# Refining an antibody Fv against a glutaredoxin domain-containing protein

The target is a glutaredoxin domain-containing protein from unclassified Chloroflexota.

Target sequence: MTLVLYHRIADAECAAVRRIIVERGLKPRIDFQNVLTDAAEAFAAHGGERVPALWDGESLHQGRAAVLDALDGIR

Starting heavy chain (HC) and light chain (LC), each numbered sequentially: VH: QVQLVQSGAEVKKPGASVKVSCKASGYTFTDGAMNWVRQAPGQGLEWIGWISPRGRDTKYNEKFKGRVTMTRDTSISTAYMELSRLRSDDTAVYYCATRGRGLFRVLYYWGQGTLVTVSS VL: DIQMTQSPSSLSASVGDRVTITCKASQNIYDFLAWFQQKPGKAPKALIYSADLLASGVPSRFSGSGSGTDFTLTISSLQPEDFATYYCQQYSIDPRTFGQGTKLEIK

Computed backbone of the complex, before any changes:
């Protein structure tokens, strides 16, 4: 299963989520796509409206709280 | 398997334009932007810009001051980079490169390079 | 623009040596740093992404470390095929920028 984190590098909530991903050892499983560079089309196609957002292959979880909840379901 | 095959070497005079093509084969990287990078003889690598997978967005290195245009033709899986008002210091090998789908977010697939020589 | 500075500019080493190359960013790029290998006449080849993750097909003797502004590429036991120029590249902020390169010569 390919996980995608849509983010902005300098966004404080995105940075907090990225730190948690690294701390949990999930970095190798997550494709980090910066919406300010070359991910804008894919983000919009998934219904993206705010970052951080996690695409789990089925749903887009938008916002820090939703992303963290989705990450808690990953083993 | 993904391959990027570029058009052949070009010799141009100052003031002319060049259009380099990059044909992608393999269907596993449609979510990655096509990046263009150049390397002058004996020098390092310089990023030129990118075009989004569907061609709706572009980002260019400001250094090129509106001289670069990137386009793509999805029907033949080909990206293009056109550089206008060529100068002798535009002499370089021009590469197309893209990242792989999934865990490969760095420029993993590279074309073979296109030498563009600008001389009188 | 983020300036990337590599050290050293060149080095010579013997087969079997441990080699380290450093890359410094002019501002925080978190871990959005890649390392590339380039042999004469060839396109660059990705070695490391996200500062410390090994790209597909790259031998395990290559490793990366660092975050923020200071990054290191290590070759744990140098092989004859590792003769090349190595570049770091930040992809945190456009324009994406490369270090000036480190030429590795094998004795």

All structures and binding changes here are computational predictions, not measurements.

## Candidate 1

The variant with HC Arg56 to Ser, HC Leu103 to Phe and LC Asp52 to Ser is predicted to be a far weaker binder than the starting design. No reliable complex emerges. Losing the salt bridge from LC Asp52 to target Lys27 may contribute, though the replacements cannot be judged separately.

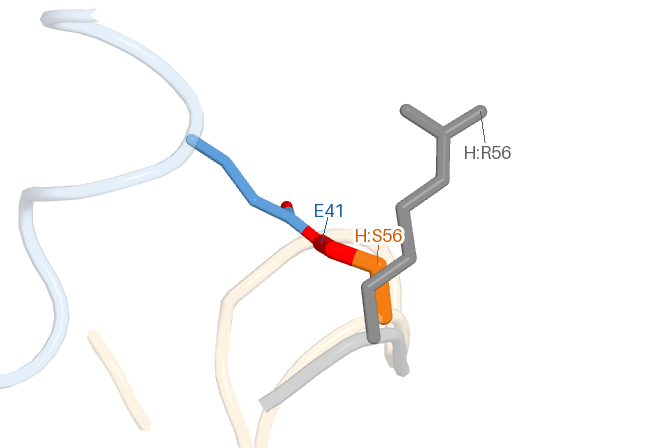
HC Arg56 to Ser beside target Glu41, with the old side chain gray, the new one orange and the target blue. The close-ups each come from a single predicted structure, whose polar contacts are dashed; only those that persist from model to model count as bonds in the text.

## Candidate 2

Carrying HC Asp57 to Val, the antibody is expected to bind much like the starting design. This CDR-H2 aspartate sits near the similarly charged target Glu41, which valine only grazes. Any repulsion at this position apparently costs little.

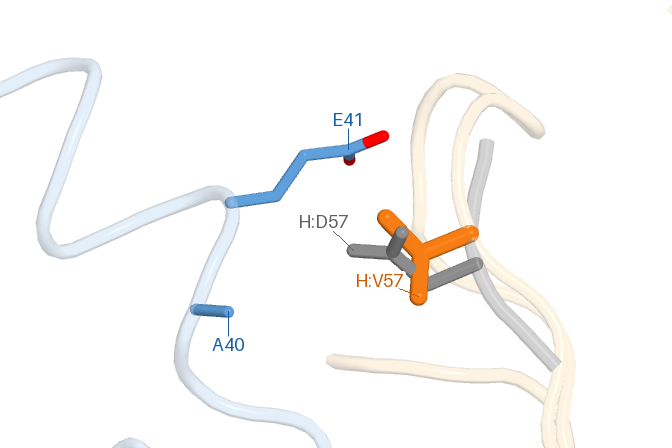
HC Asp57 to Val, with target Ala40 and Glu41.

## Candidate 3

With LC Ser92 to Thr, the modelled antibody holds the target about as firmly as before. In CDR-L3, threonine keeps the backbone hydrogen bond to target Asn34 and adds packing against target Ile9, without evident benefit.

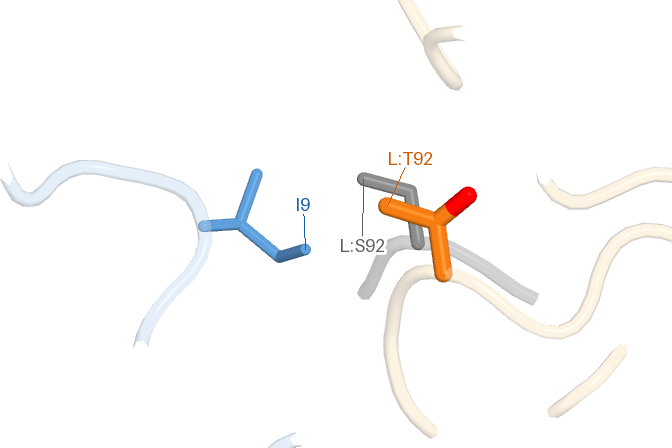
LC Ser92 to Thr beside target Ile9.

## Candidate 4

HC Arg105 to Met with LC Phe32 to Glu is computed to be strongly affinity-reducing. In CDR-H3, Arg105 forms a salt bridge with target Asp31 and hydrogen-bonds to the target backbone at Ile30. In CDR-L1, Phe32 rests against target His7, Ile9, Arg18 and Phe32. The variant cannot be placed with confidence, plausibly because methionine lacks arginine's polar grip, glutamate lacks the ring, or both.

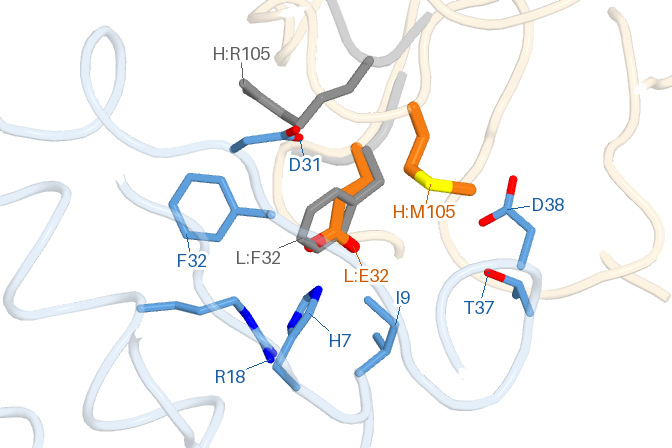
HC Arg105 to Met and LC Phe32 to Glu, overlaid on the earlier pose, with target His7, Ile9, Arg18, Asp31 and Phe32.

## Candidate 5

If HC Trp50 to Arg and LC Asp52 to Thr are applied, predicted binding drops sharply. The pose becomes uncertain. Gone are the broad ring lying against target Thr37 and Asp38 and, again, the charge paired with target Lys27. Either loss could matter.

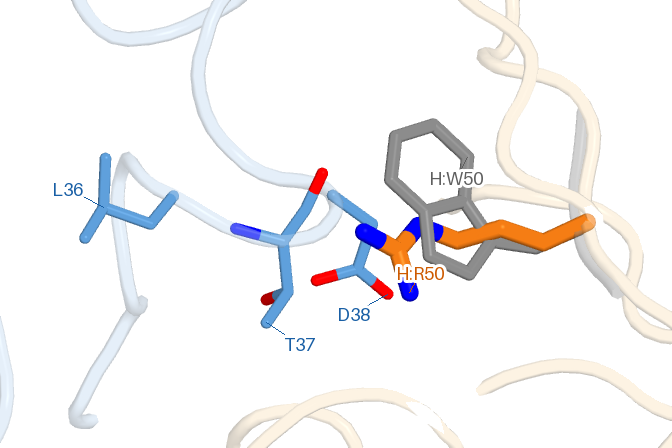
HC Trp50 to Arg, overlaid on the earlier pose, with target Leu36, Thr37 and Asp38.

## Candidate 6

The HC Arg54 to Lys variant's computed affinity seems about the same as the starting design's. Lysine keeps the positive charge and the backbone hydrogen bond to target Glu41, and also leans against that residue. Elsewhere, LC Phe32 loses its packing with target Phe32, and LC Asp94 with target Thr37.

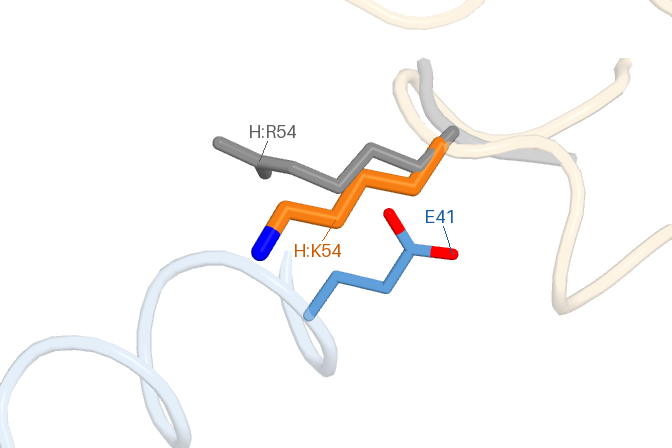
HC Arg54 to Lys beside target Glu41.

## Candidate 7

The variant with HC Arg56 to Asp and LC Ser92 to Ala is a stronger predicted binder and becomes the best design so far. Both positions keep their backbone hydrogen bonds, to target Glu41 and Asn34 respectively. LC Ala92 now nestles against target Ile9, and HC Arg54 takes over from Arg56 in packing against Glu41.

These contacts do not fully explain the gain: threonine also reaches Ile9 without benefit, and HC Asp56 brings a like charge near Glu41.

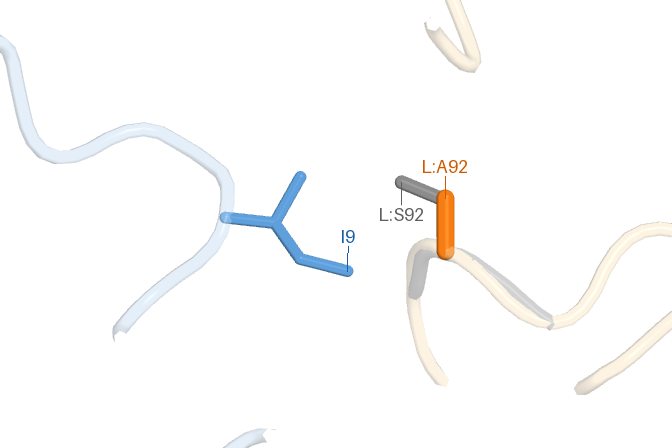
LC Ser92 to Ala beside target Ile9.

## Candidate 8

Carrying LC Tyr30 to Arg, the antibody is predicted to bind far worse than candidate 7, with no dependable pose. The CDR-L1 tyrosine lies against target Ile9, a hydrophobic surface that probably suits a charged side chain poorly.

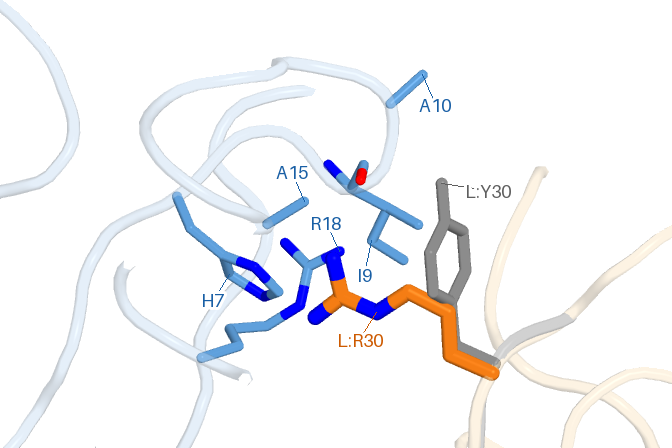
LC Tyr30 to Arg, overlaid on the earlier pose, with target His7, Ile9 and Arg18.

## Candidate 9

With HC Ala33 to His, HC Pro53 to Gln and LC Leu53 to Tyr, the modelled antibody holds the target far less firmly. Beforehand, HC Ala33 meets target Asp38, HC Pro53 skims Asp38 and Glu41, and LC Leu53 rests on target Lys27 and Pro28. Every replacement is larger, so crowding is possible, but there is no trustworthy complex to show it.

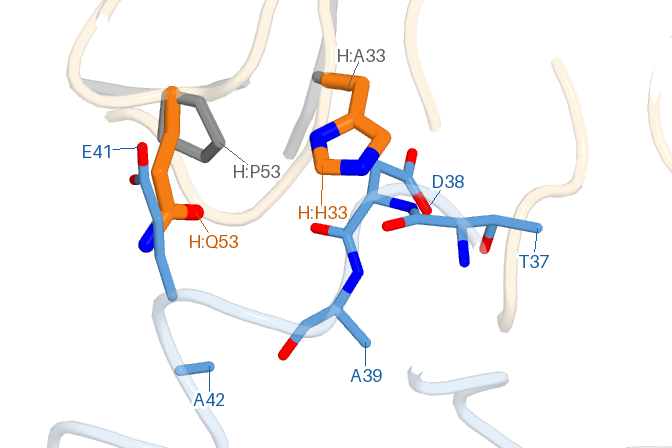
HC Ala33 to His and Pro53 to Gln, overlaid on the earlier pose, with target Thr37, Asp38 and Glu41.

## Candidate 10

HC Pro53 to Arg is classed as affinity-reducing in the prediction. Arginine only brushes target Glu41 and Ala42, and proline's contacts are similarly faint, so they explain little. Proline's rigidity may help shape CDR-H2.

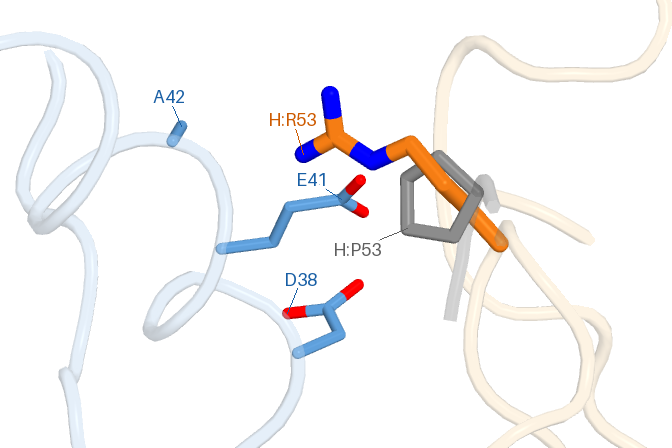
HC Pro53 to Arg, with target Asp38, Glu41 and Ala42.

## Candidate 11

If HC Ser52 to Asp, HC Leu103 to Glu and LC Tyr30 to Ile are applied, predicted binding rises above candidate 7's, and all three carry forward. LC Ile30 preserves hydrophobic packing with target Ile9. HC position 103 makes no consistent target contact before or after. HC Asp52 trades a hydrogen bond to target Glu41 for a like-charge approach, and HC Arg54 loses its backbone bond there. The contacts leave the improvement unexplained.

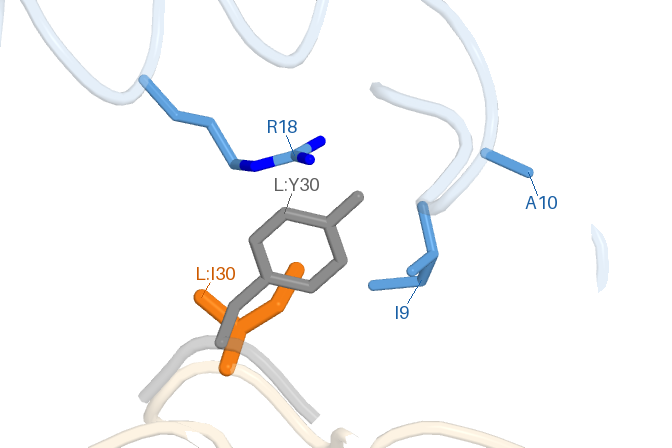
LC Tyr30 to Ile, with target Ile9, Ala10 and Arg18.

## Candidate 12

For HC Arg99 to Ile, HC Arg105 to His and LC Ala92 to Ile, computed affinity appears far lower than candidate 11's. Both CDR-H3 arginines form salt bridges with target Asp31, which isoleucine and a mostly neutral histidine are unlikely to replace. LC Ile92 also adds bulk beside the backbone bond to target Asn34. Without a credible pose, these remain possible causes.

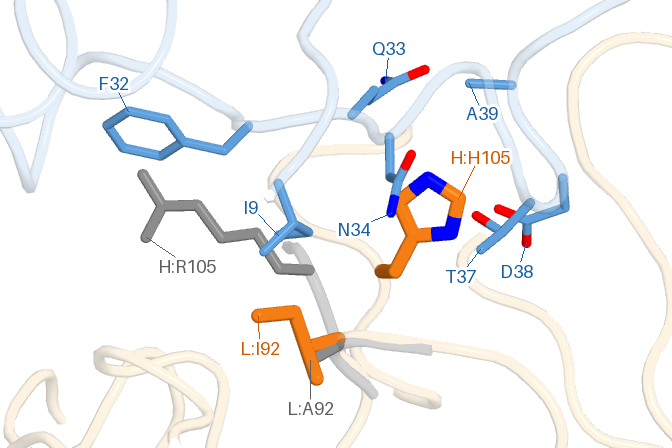
HC Arg105 to His and LC Ala92 to Ile, overlaid on the earlier pose, with target Ile9, Phe32, Gln33 and Asn34.

## Candidate 13

The HC Arg54 to Trp variant is predicted to be a far weaker binder than the best design so far, and its placement is unresolved. Arginine lies along target Glu41 and Ala45. Since lysine is tolerated earlier, this acidic spot probably prefers a flexible, positive side chain to a bulky ring.

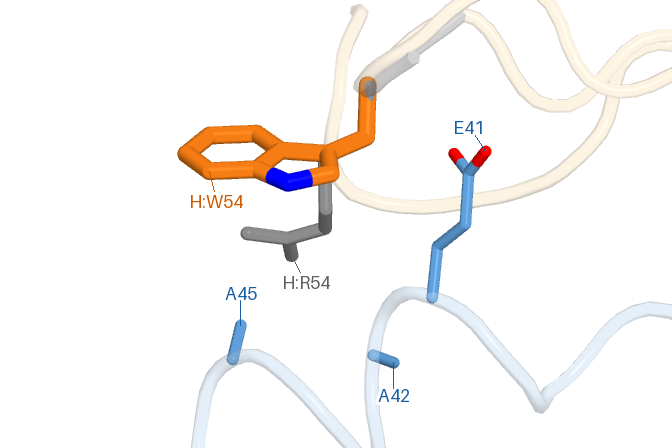
HC Arg54 to Trp, overlaid on the earlier pose, with target Glu41, Ala42 and Ala45.

## Candidate 14

Carrying HC Asp52 to Ser, the antibody is expected to bind better than candidate 11, and the reversion is kept. Serine removes a negative charge beside target Glu41 and restores the hydrogen bond. HC Arg54 regains its backbone bond to Glu41 as HC Gly55 loses one. Candidate 11 therefore probably improves despite its aspartate.

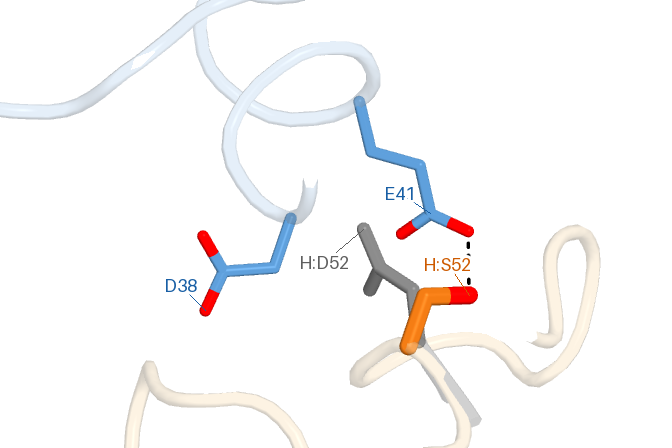
HC Asp52 to Ser, with target Asp38 and Glu41.

## Candidate 15

With HC Ser52 to Gly and HC Arg54 to Lys, the modelled antibody holds the target about as firmly as candidate 14, so neither is kept. Serine's hydrogen bond and arginine's salt bridge to target Glu41 disappear, while lysine retains the backbone bond. HC Asp57 gains packing and a backbone bond with Glu41, which may compensate.

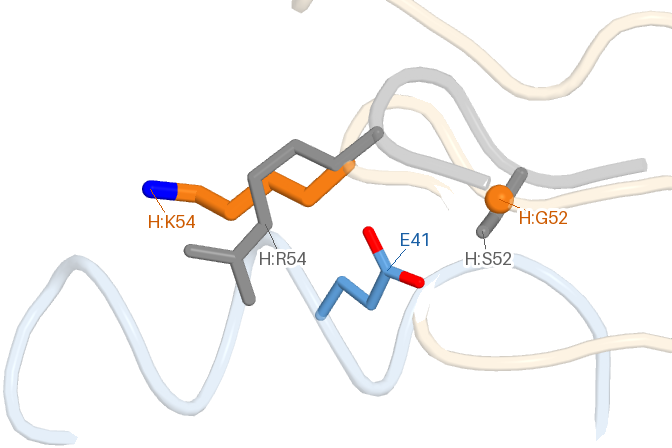
HC Ser52 to Gly and Arg54 to Lys beside target Glu41.

## What this target wants from a binder

Candidate 14 is the best overall, with a confidently modelled interface and far better predicted binding than the start. It carries HC Arg56 to Asp, HC Leu103 to Glu, LC Tyr30 to Ile and LC Ser92 to Ala, none tested alone.

Final sequence: VH: QVQLVQSGAEVKKPGASVKVSCKASGYTFTDGAMNWVRQAPGQGLEWIGWISPRGDDTKYNEKFKGRVTMTRDTSISTAYMELSRLRSDDTAVYYCATRGRGEFRVLYYWGQGTLVTVSS VL: DIQMTQSPSSLSASVGDRVTITCKASQNIIDFLAWFQQKPGKAPKALIYSADLLASGVPSRFSGSGSGTDFTLTISSLQPEDFATYYCQQYAIDPRTFGQGTKLEIK

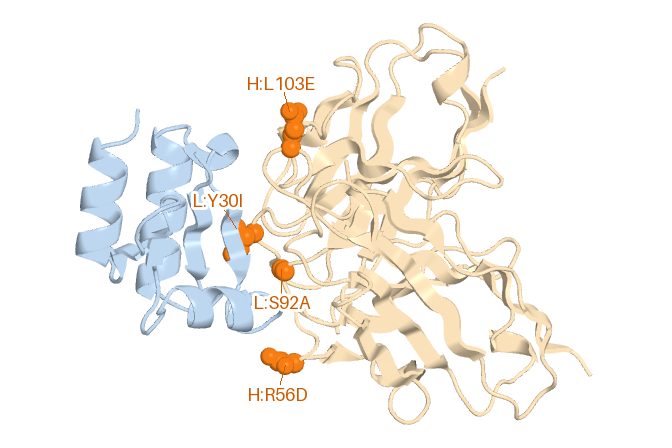
The final complex, with the target pale blue, the binder pale orange and side chains that differ from the start as orange spheres.

The predictions favor complementary charges: HC Arg99 and Arg105 at target Asp31, LC Arg96 at target Asp38, and LC Asp31 and Asp52 at target Lys27. They also favor hydrophobic packing, with LC Ile30 and Phe32 on target Ile9, LC Leu53 on target Lys27 and Pro28, and HC Trp50 on target Thr37 and Asp38. Much of this rests on modelled contacts and combined replacements.

Around target Glu41, they favor a small, uncharged residue at HC 52, proline at HC 53 and a flexible, positive side chain at HC 54, while tolerating aspartate at HC 56 and 57. They argue against aspartate at HC 52, arginine at HC 53 or LC 30, tryptophan at HC 54, and combinations that strip away salt bridges or the rings of HC Trp50 and LC Phe32.